# Antibody Fv designs against an Actinomycetes response regulator transcription factor

Target: MYGDQGDRNQAIHRLKEALAGYRQAGADRDQARVRRRLRRLGIRDRHWTAVPGKPVSGWNSLTHTEQAIAELVAQGLNNKQVAGRMYLSPHTVAHHLRQAFRKLSIASRVELTRIVIERT

Starting Fv, numbered sequentially along each chain: VH: EVQLQQSGVELVRAGSSVKMSCKASGYTSNYYLMNWVKQRPGQGLEWIGYNYIGDGDTAYNEKFKGKTTLTVDKSSSTAYMQLRSLTSEDSAVYFCARLDEETYYSYWDYWGQGTTLTVSS VL: DIQMTQIPSSLSASLGDRVSISCRASQDIYNVLNWYQQKPDGTIKLLIYFASKLQSGVPSRFSGSGSGTDYSLTISNLEQEDIATYFCQQALRMPLTFGGGTKLEIK

In silico complex, binder last:
Amino acid sequence: MYGDQGDRNQAIHRLKEALAGYRQAGADRDQARVRRRLRRLGIRDRHWTAVPGKPVSGWNSLTHTEQAIAELVAQGLNNKQVAGRMYLSPHTVAHHLRQAFRKLSIASRVELTRIVIERT
Amino acid sequence: EVQLQQSGVELVRAGSSVKMSCKASGYTSNYYLMNWVKQRPGQGLEWIGYNYIGDGDTAYNEKFKGKTTLTVDKSSSTAYMQLRSLTSEDSAVYFCARLDEETYYSYWDYWGQGTTLTVSS
Amino acid sequence: DIQMTQIPSSLSASLGDRVSISCRASQDIYNVLNWYQQKPDGTIKLLIYFASKLQSGVPSRFSGSGSGTDYSLTISNLEQEDIATYFCQQALRMPLTFGGGTKLEIK
Repeated sequence: MYGDQGDRNQAIHRLKEALAGYRQAGADRDQARVRRRLRRLGIRDRHWTAVPGKPVSGWNSLTHTEQAIAELVAQGLNNKQVAGRMYLSPHTVAHHLRQAFRKLSIASRVELTRIVIERT
Repeated sequence: EVQLQQSGVELVRAGSSVKMSCKASGYTSNYYLMNWVKQRPGQGLEWIGYNYIGDGDTAYNEKFKGKTTLTVDKSSSTAYMQLRSLTSEDSAVYFCARLDEETYYSYWDYWGQGTTLTVSS
Repeated sequence: DIQMTQIPSSLSASLGDRVSISCRASQDIYNVLNWYQQKPDGTIKLLIYFASKLQSGVPSRFSGSGSGTDYSLTISNLEQEDIATYFCQQALRMPLTFGGGTKLEIK
């Protein structure tokens, strides 16, 4: 596969970063794909939940619904408008948004918007 | 105009608990967070956490999780903060401040007048 | 946590002076910074949000500037009612944090 230990270690590092990202995003299919690759490199699942020196955080901690709401908020929609688009109540939208804020450790729609834009 | 009225001065013994209130009145939406802040003399302002008035959801500064419990009464638009196991370090002025959750910018536009807590040994 | 360092801690100036108060964040806060005024009676109000946006009803002699980690509040043409303690606040990430405050006195 790789010709020396450094290349293998870099591949493992990148795959662990991808797994942490997909896990935070709730992307189960992508997580399974990355886990299969890590198993081929001999890495056990319990070593995949953290990358040394880099905290697990960010967008990948959000559910699919939380991500969808965040994307609409980043377009400038208020909770009522998001609720209309997603066939939810404004109360349910607000709940998901607060969960996203806590998971991201953010406090403003400005920062949520920046996070969404930087990922696209 | 929105007004935030906080409960009055509290003098309490060490080891006890206290519960203070912050009531919103005037024209306001149902989508706001009530933030709580501690101010000790010679020490700056510390964010404690918030209540969401709509359903009582909360977030806490980790520093205050074991010290505080934040609750709401939605029907009266009143947020409550309970402090437990009081010590002299809890003697401070406590403020509530509103964040309208619908605003794009995260700023606190209305503040309560503060509740002074004195913990005696 | 994002630490907010505010200088000076106290400031004495004359009526009509122009003063500036500095606020530095321990990391980039992307202009998500607010300024609050606490009057001597303890009441607090918002002056500036998002680094430079003036809150409704605040006199235009107050202004905010800065970016990245370095921000400032400027008060031009000081008036007697400006006697107060001023606080910056980052509102980017939890836990929300404040500068240590600047107590402004008029000579």

All structures and binding outcomes here were computed, and none was checked by experiment.

## The light-chain edge and CDR-H2

The first candidate carried light-chain Y30D, replacing a CDR-L1 tyrosine that packed against target R114. Predicted affinity fell, and no reliable pose emerged. Aspartate could in principle pair with arginine, but it may have been too short to replace the ring.

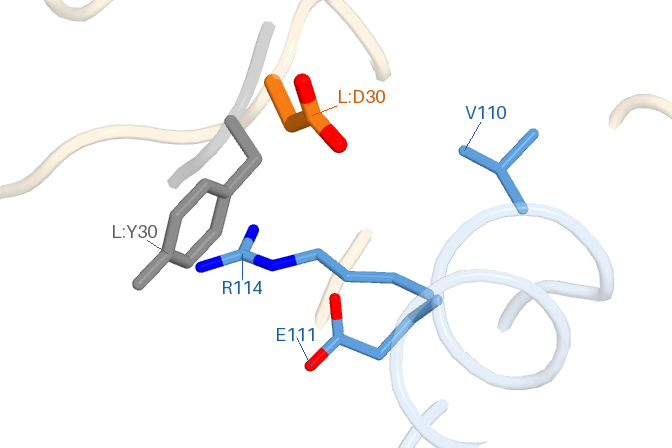
Light-chain Y30D near target V110, E111 and R114, with the old side chain gray, the new one orange and target residues blue. The close-ups each come from a single predicted structure, whose polar contacts are dashed; the discussion ignores those that don't recur across predictions.

Next came heavy-chain D57E + light-chain Y30F. D57, in CDR-H2, formed salt bridges with target R98 and R102, while Y30 lay against R114. The modelled interface was about as good as before, so the starting design remained the running best. E57 kept the bridges and hydrogen-bonded to target Q99, and F30 kept the packing, although heavy-chain E102 lost target N79. Preserving charge and ring probably explained the tolerance.

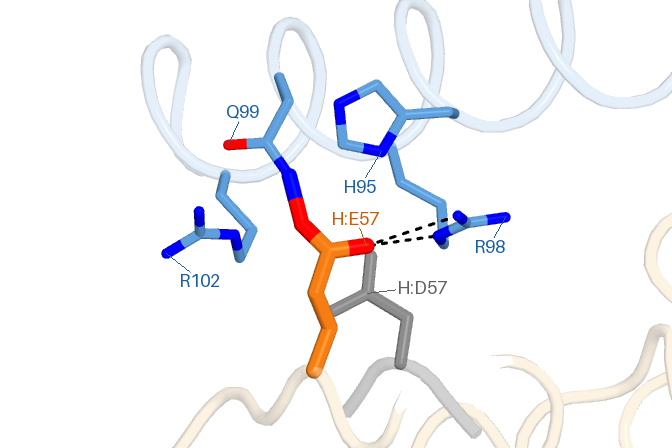
Heavy-chain D57E beside target H95, R98, Q99 and R102.

## The loop around target A107

In heavy-chain Y32F + S106N, Y32 had no lasting target contact, while S106 in CDR-H3 hydrogen-bonded to the backbone of target A107 and touched S108. The pair was predicted to boost binding and became the running best. N106 retained the hydrogen bond, F32 stayed off the target, and light-chain F50 lost target V110. These contacts did not explain the gain, and neither edit was tested alone.

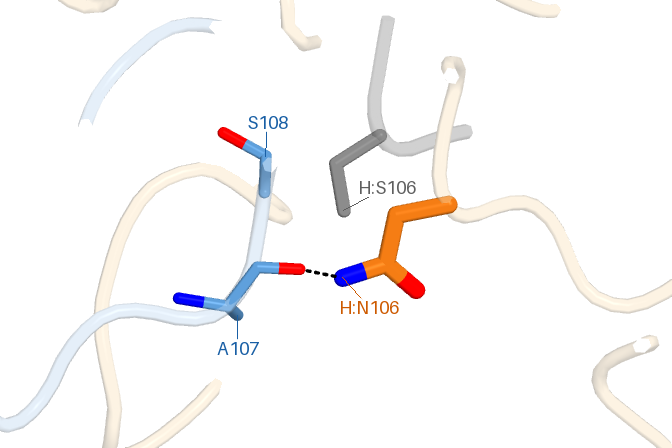
Heavy-chain S106N with target A107 and S108.

Light-chain A91D changed a CDR-L3 alanine that only grazed target A107 and S108. By the model, this candidate was far less likely to bind, and it had no dependable pose. A larger, charged group probably could not be accommodated so close to the target loop.

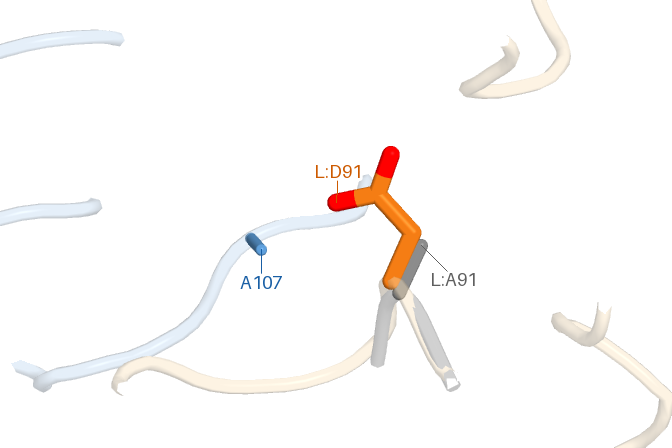
Light-chain A91D near target A107, overlaid on the earlier pose.

Light-chain V32H + L92V altered two residues resting on target V110. L92 also touched E111 and made a backbone hydrogen bond with A107. The modelled interface deteriorated sharply. The pose moved, H32 hydrogen-bonded to target S108 while still touching V110, and V92 kept the backbone bond but lost V110. Despite new contacts elsewhere, the reshaped side chains may have fitted this patch poorly.

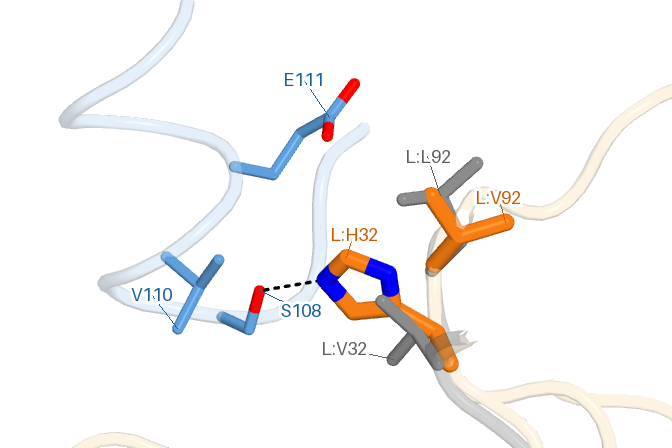
Light-chain V32H + L92V around target S108, V110 and E111.

## Contacts with the target's arginines and E111

Heavy-chain Y52F + light-chain Y30G edited two tyrosines, the first packed on target R98 and the second packed on and hydrogen-bonded to R114. Predicted affinity dropped steeply. F52 still met R98, but G30 barely reached R114, and light-chain V32 and M94 lost packing. The missing ring at position 30 was the likelier cause, though it was not isolated.

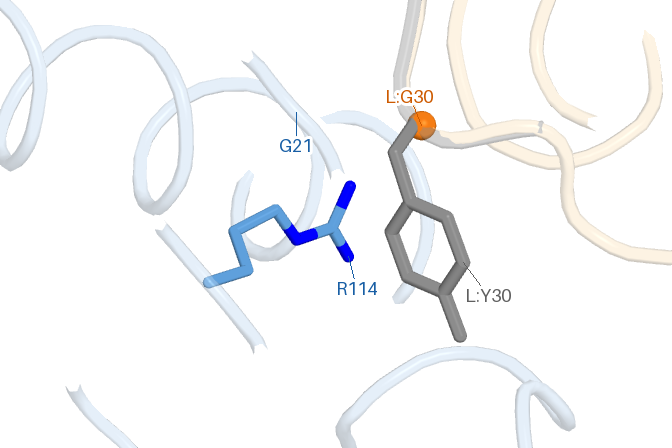
Light-chain Y30G with target G21 and R114.

Light-chain L92N + R93S changed adjacent CDR-L3 residues. L92 bonded to target A107 through its backbone and covered V110 and E111, while R93 formed a salt bridge with E111 and a hydrogen bond to the L104 backbone. The candidate was predicted to bind much more weakly, with no trustworthy pose. Serine could supply neither arginine's reach nor its charge, which may have contributed.

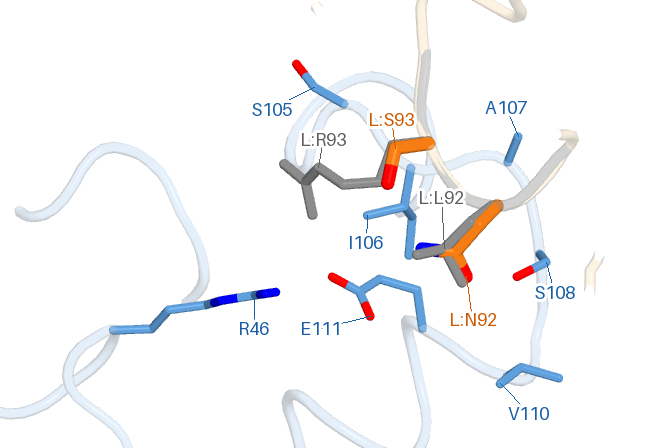
Light-chain L92N + R93S overlaid on the earlier pose, near target A107, S108, V110 and E111.

Heavy-chain D57Y + T58W placed aromatics in CDR-H2. D57 had paired with target R98 and R102 and hydrogen-bonded to Q99, and the T58 backbone had bonded to R102. The edits were predicted to diminish binding. Both rings packed on R102, and Y57 hydrogen-bonded to it and touched R98 and Q99. That packing apparently did not offset the lost salt bridges and backbone bond.

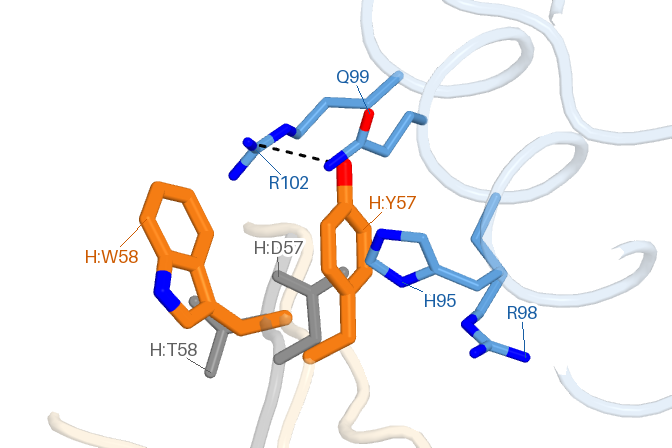
Heavy-chain D57Y + T58W beside target H95, R98, Q99 and R102.

Light-chain Y30Q + R93G replaced the ring on target R114 and the arginine linked to E111 and L104. The model rated binding far less likely and could not settle on a pose. Removing both probably left the light chain with too little grip on this helix.

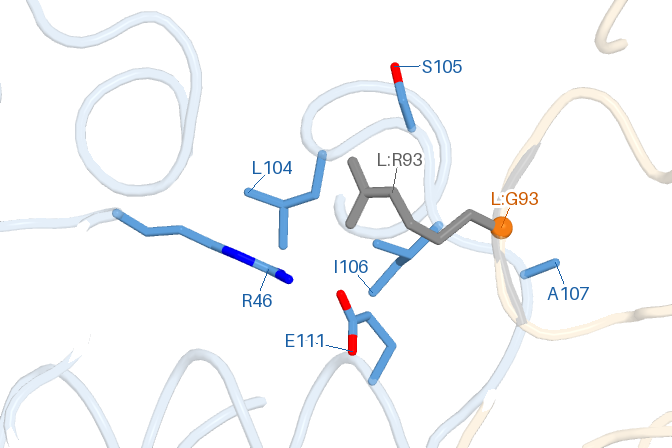
Light-chain R93G overlaid on the earlier pose, near target L104, I106 and E111.

Heavy-chain Y31F + light-chain L92E involved a CDR-H1 ring on target H91 and the leucine contacting A107, V110 and E111. Predicted affinity declined. F31 stayed on H91, while E92 formed a salt bridge with R114 in a shifted pose. Both E92 and heavy-chain N106 lacked the earlier hydrogen bonds to A107, suggesting that the new charge pair came at the expense of the loop contacts.

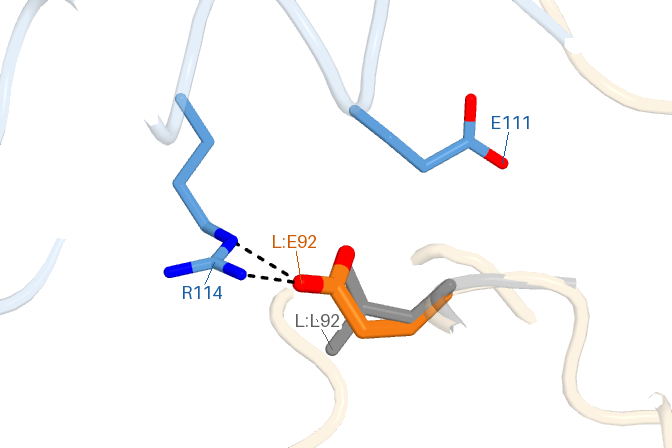
Light-chain L92E with target E111 and R114.

Heavy-chain D57W + Y104N replaced the acid facing target R98, Q99 and R102 and a CDR-H3 ring lying on R109 and V110. Predicted affinity held roughly steady, and the running best was retained. The pose shifted, with W57 packing on the same residues without salt bridges and N104 only brushing target N78 and R109. Neither original side chain appeared indispensable, though opposing effects may have cancelled.

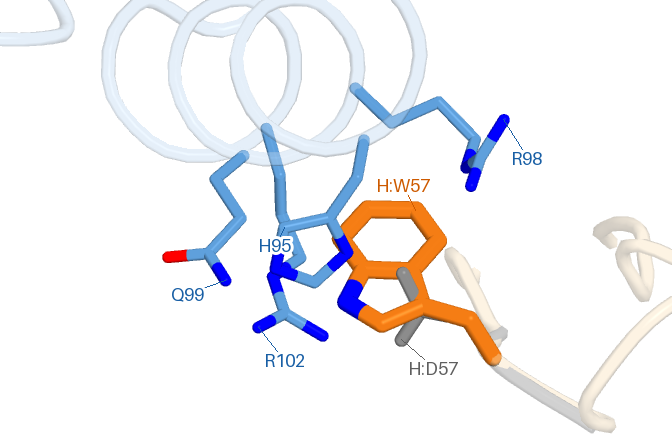
Heavy-chain D57W against target H95, R98, Q99 and R102.

Heavy-chain L33F enlarged a CDR-H1 residue that scarcely touched target R98. The modelled interface deteriorated. F33 packed on R98, but the pose moved and heavy-chain E101 lost its salt bridge to that arginine. The ring may have crowded out a more useful partner.

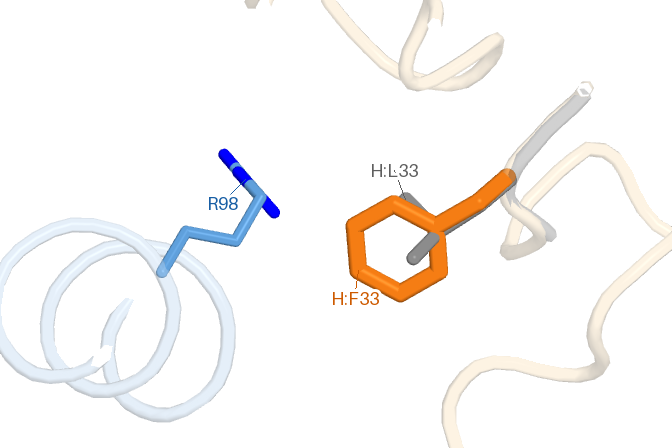
Heavy-chain L33F next to target R98.

## The helix around target V110

Heavy-chain Y50H + light-chain V32I changed a CDR-H2 tyrosine at the fringe of target R98 and R102 and the CDR-L1 valine on V110. This candidate was much less likely to bind, by the model. H50 made no stable contact, while I32 touched V110 and E111 in an altered pose. Either extra bulk at position 32 or lost support from Y50 could have been responsible.

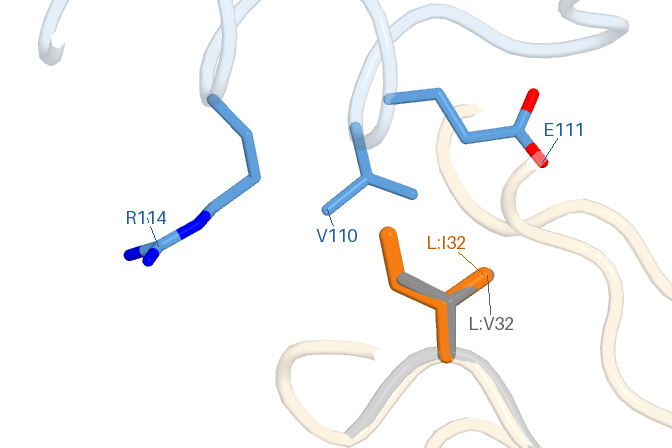
Light-chain V32I with target V110, E111 and R114.

Light-chain Y30T + R93G altered the partners of target R114 and of E111 and L104. Predicted affinity fell a long way, leaving no credible pose. Threonine evidently did no better than glutamine alongside G93, although the pairing again obscured each position's share.

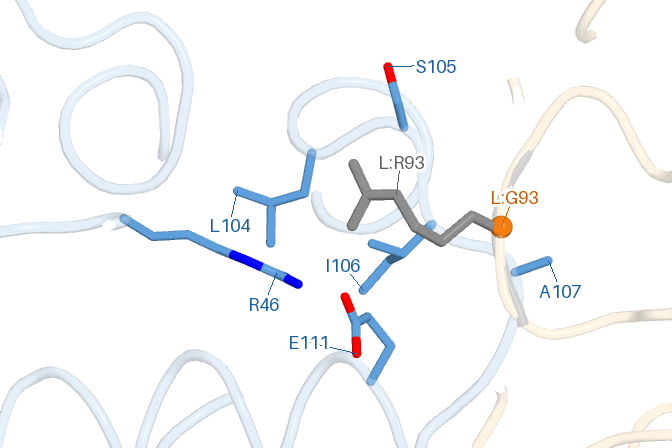
Light-chain R93G near target L104, A107 and E111, placed on the earlier pose.

In heavy-chain M34I + Y104D, M34 in CDR-H1 had no persistent target contact, and Y104 rested on target R109 and V110. The modelled interface improved, and this became the running best. D104 packed against R109 and formed a salt bridge with it. The pose adjusted, returning light-chain F50 to V110, while I34 remained off the target. Charge complementarity was a plausible reason, but an indirect effect of I34 could not be excluded.

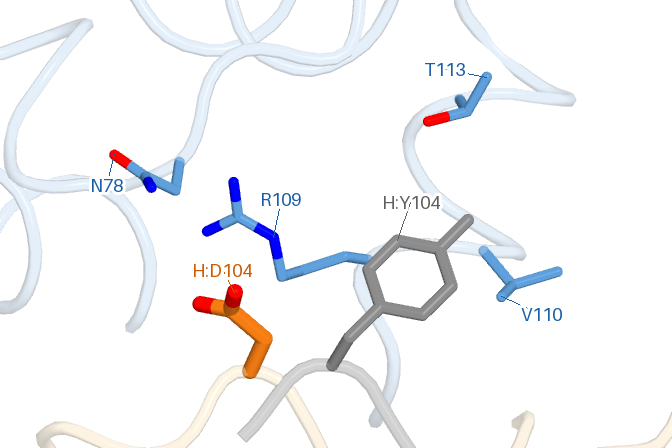
Heavy-chain Y104D among target N78, R109, V110 and T113.

Light-chain V32I, now alone, added a carbon to the valine on target V110. It was predicted to diminish binding greatly. I32 touched S108 as well as V110, but light-chain F50 lost V110 and Y30 lost its hydrogen bond to R114. Together with the earlier histidine and isoleucine candidates, this suggested that the site had little room beyond valine.

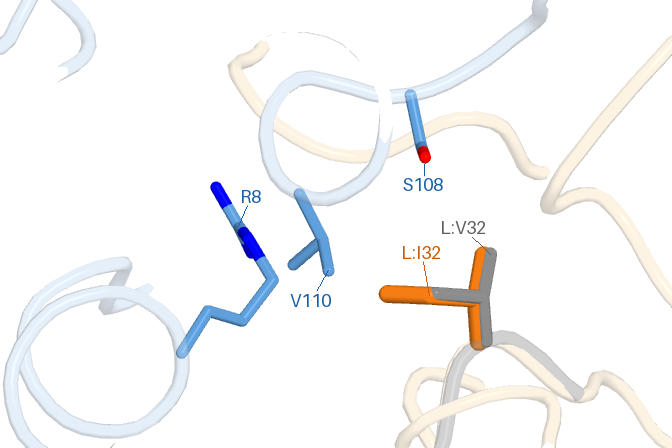
Light-chain V32I near target R8, S108 and V110.

Light-chain L92N, also alone, replaced the leucine that packed on target V110 and E111 and made backbone bonds with A107 and S108. Predicted affinity rose, making this the running best. N92 kept the A107 bond and hydrogen-bonded to S108 and E111. A neutral amide probably suited these polar neighbours better than leucine or valine, without glutamate's repulsion from E111. This pointed to R93S as the problem in the earlier pair, although the heavy chain had since changed.

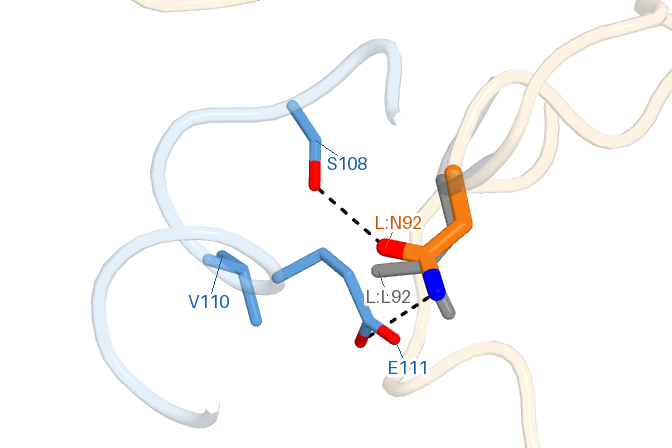
Light-chain L92N with target S108, V110 and E111.

## The whole interface

The best design overall combined heavy-chain Y32F + M34I + Y104D + S106N with light-chain L92N. It had a confidently modelled interface and was predicted to bind far better than the start.

Final sequence: VH: EVQLQQSGVELVRAGSSVKMSCKASGYTSNYFLINWVKQRPGQGLEWIGYNYIGDGDTAYNEKFKGKTTLTVDKSSSTAYMQLRSLTSEDSAVYFCARLDEETDYNYWDYWGQGTTLTVSS VL: DIQMTQIPSSLSASLGDRVSISCRASQDIYNVLNWYQQKPDGTIKLLIYFASKLQSGVPSRFSGSGSGTDYSLTISNLEQEDIATYFCQQANRMPLTFGGGTKLEIK

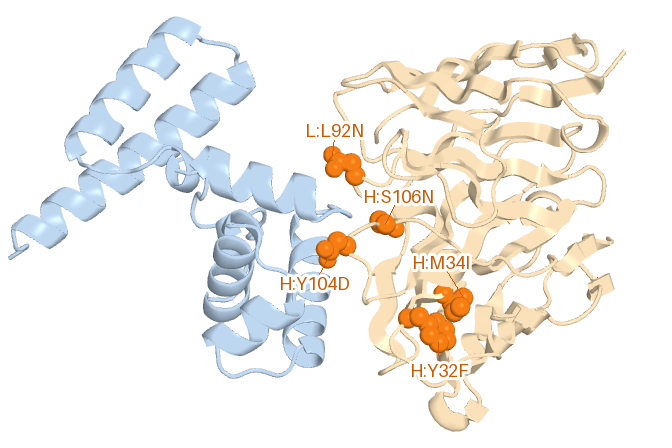
The final complex, with the target pale blue, the binder pale orange and side chains that differ from the start as orange spheres.

The predictions favored acidic heavy-chain partners for the target's arginines: D55, D57 and E101 around R98 and R102, and D104 at R109. Position 57 was flexible, accepting glutamate or tryptophan in paired edits. At the target's S105–S108 loop, they favored backbone hydrogen bonds from light-chain positions 92 and 94, with asparagine at heavy-chain 106.

On the light chain, the preferred arrangement was an aromatic at 30 against target R114, valine at 32 against V110, asparagine at 92 for S108 and E111, and arginine at 93 for E111. The predictions argued against acids at light-chain 30 and 91, and probably 92, against shortening R93, and against added bulk at light-chain 32 or heavy-chain 33. A new contact was generally not favored when it displaced the existing ones.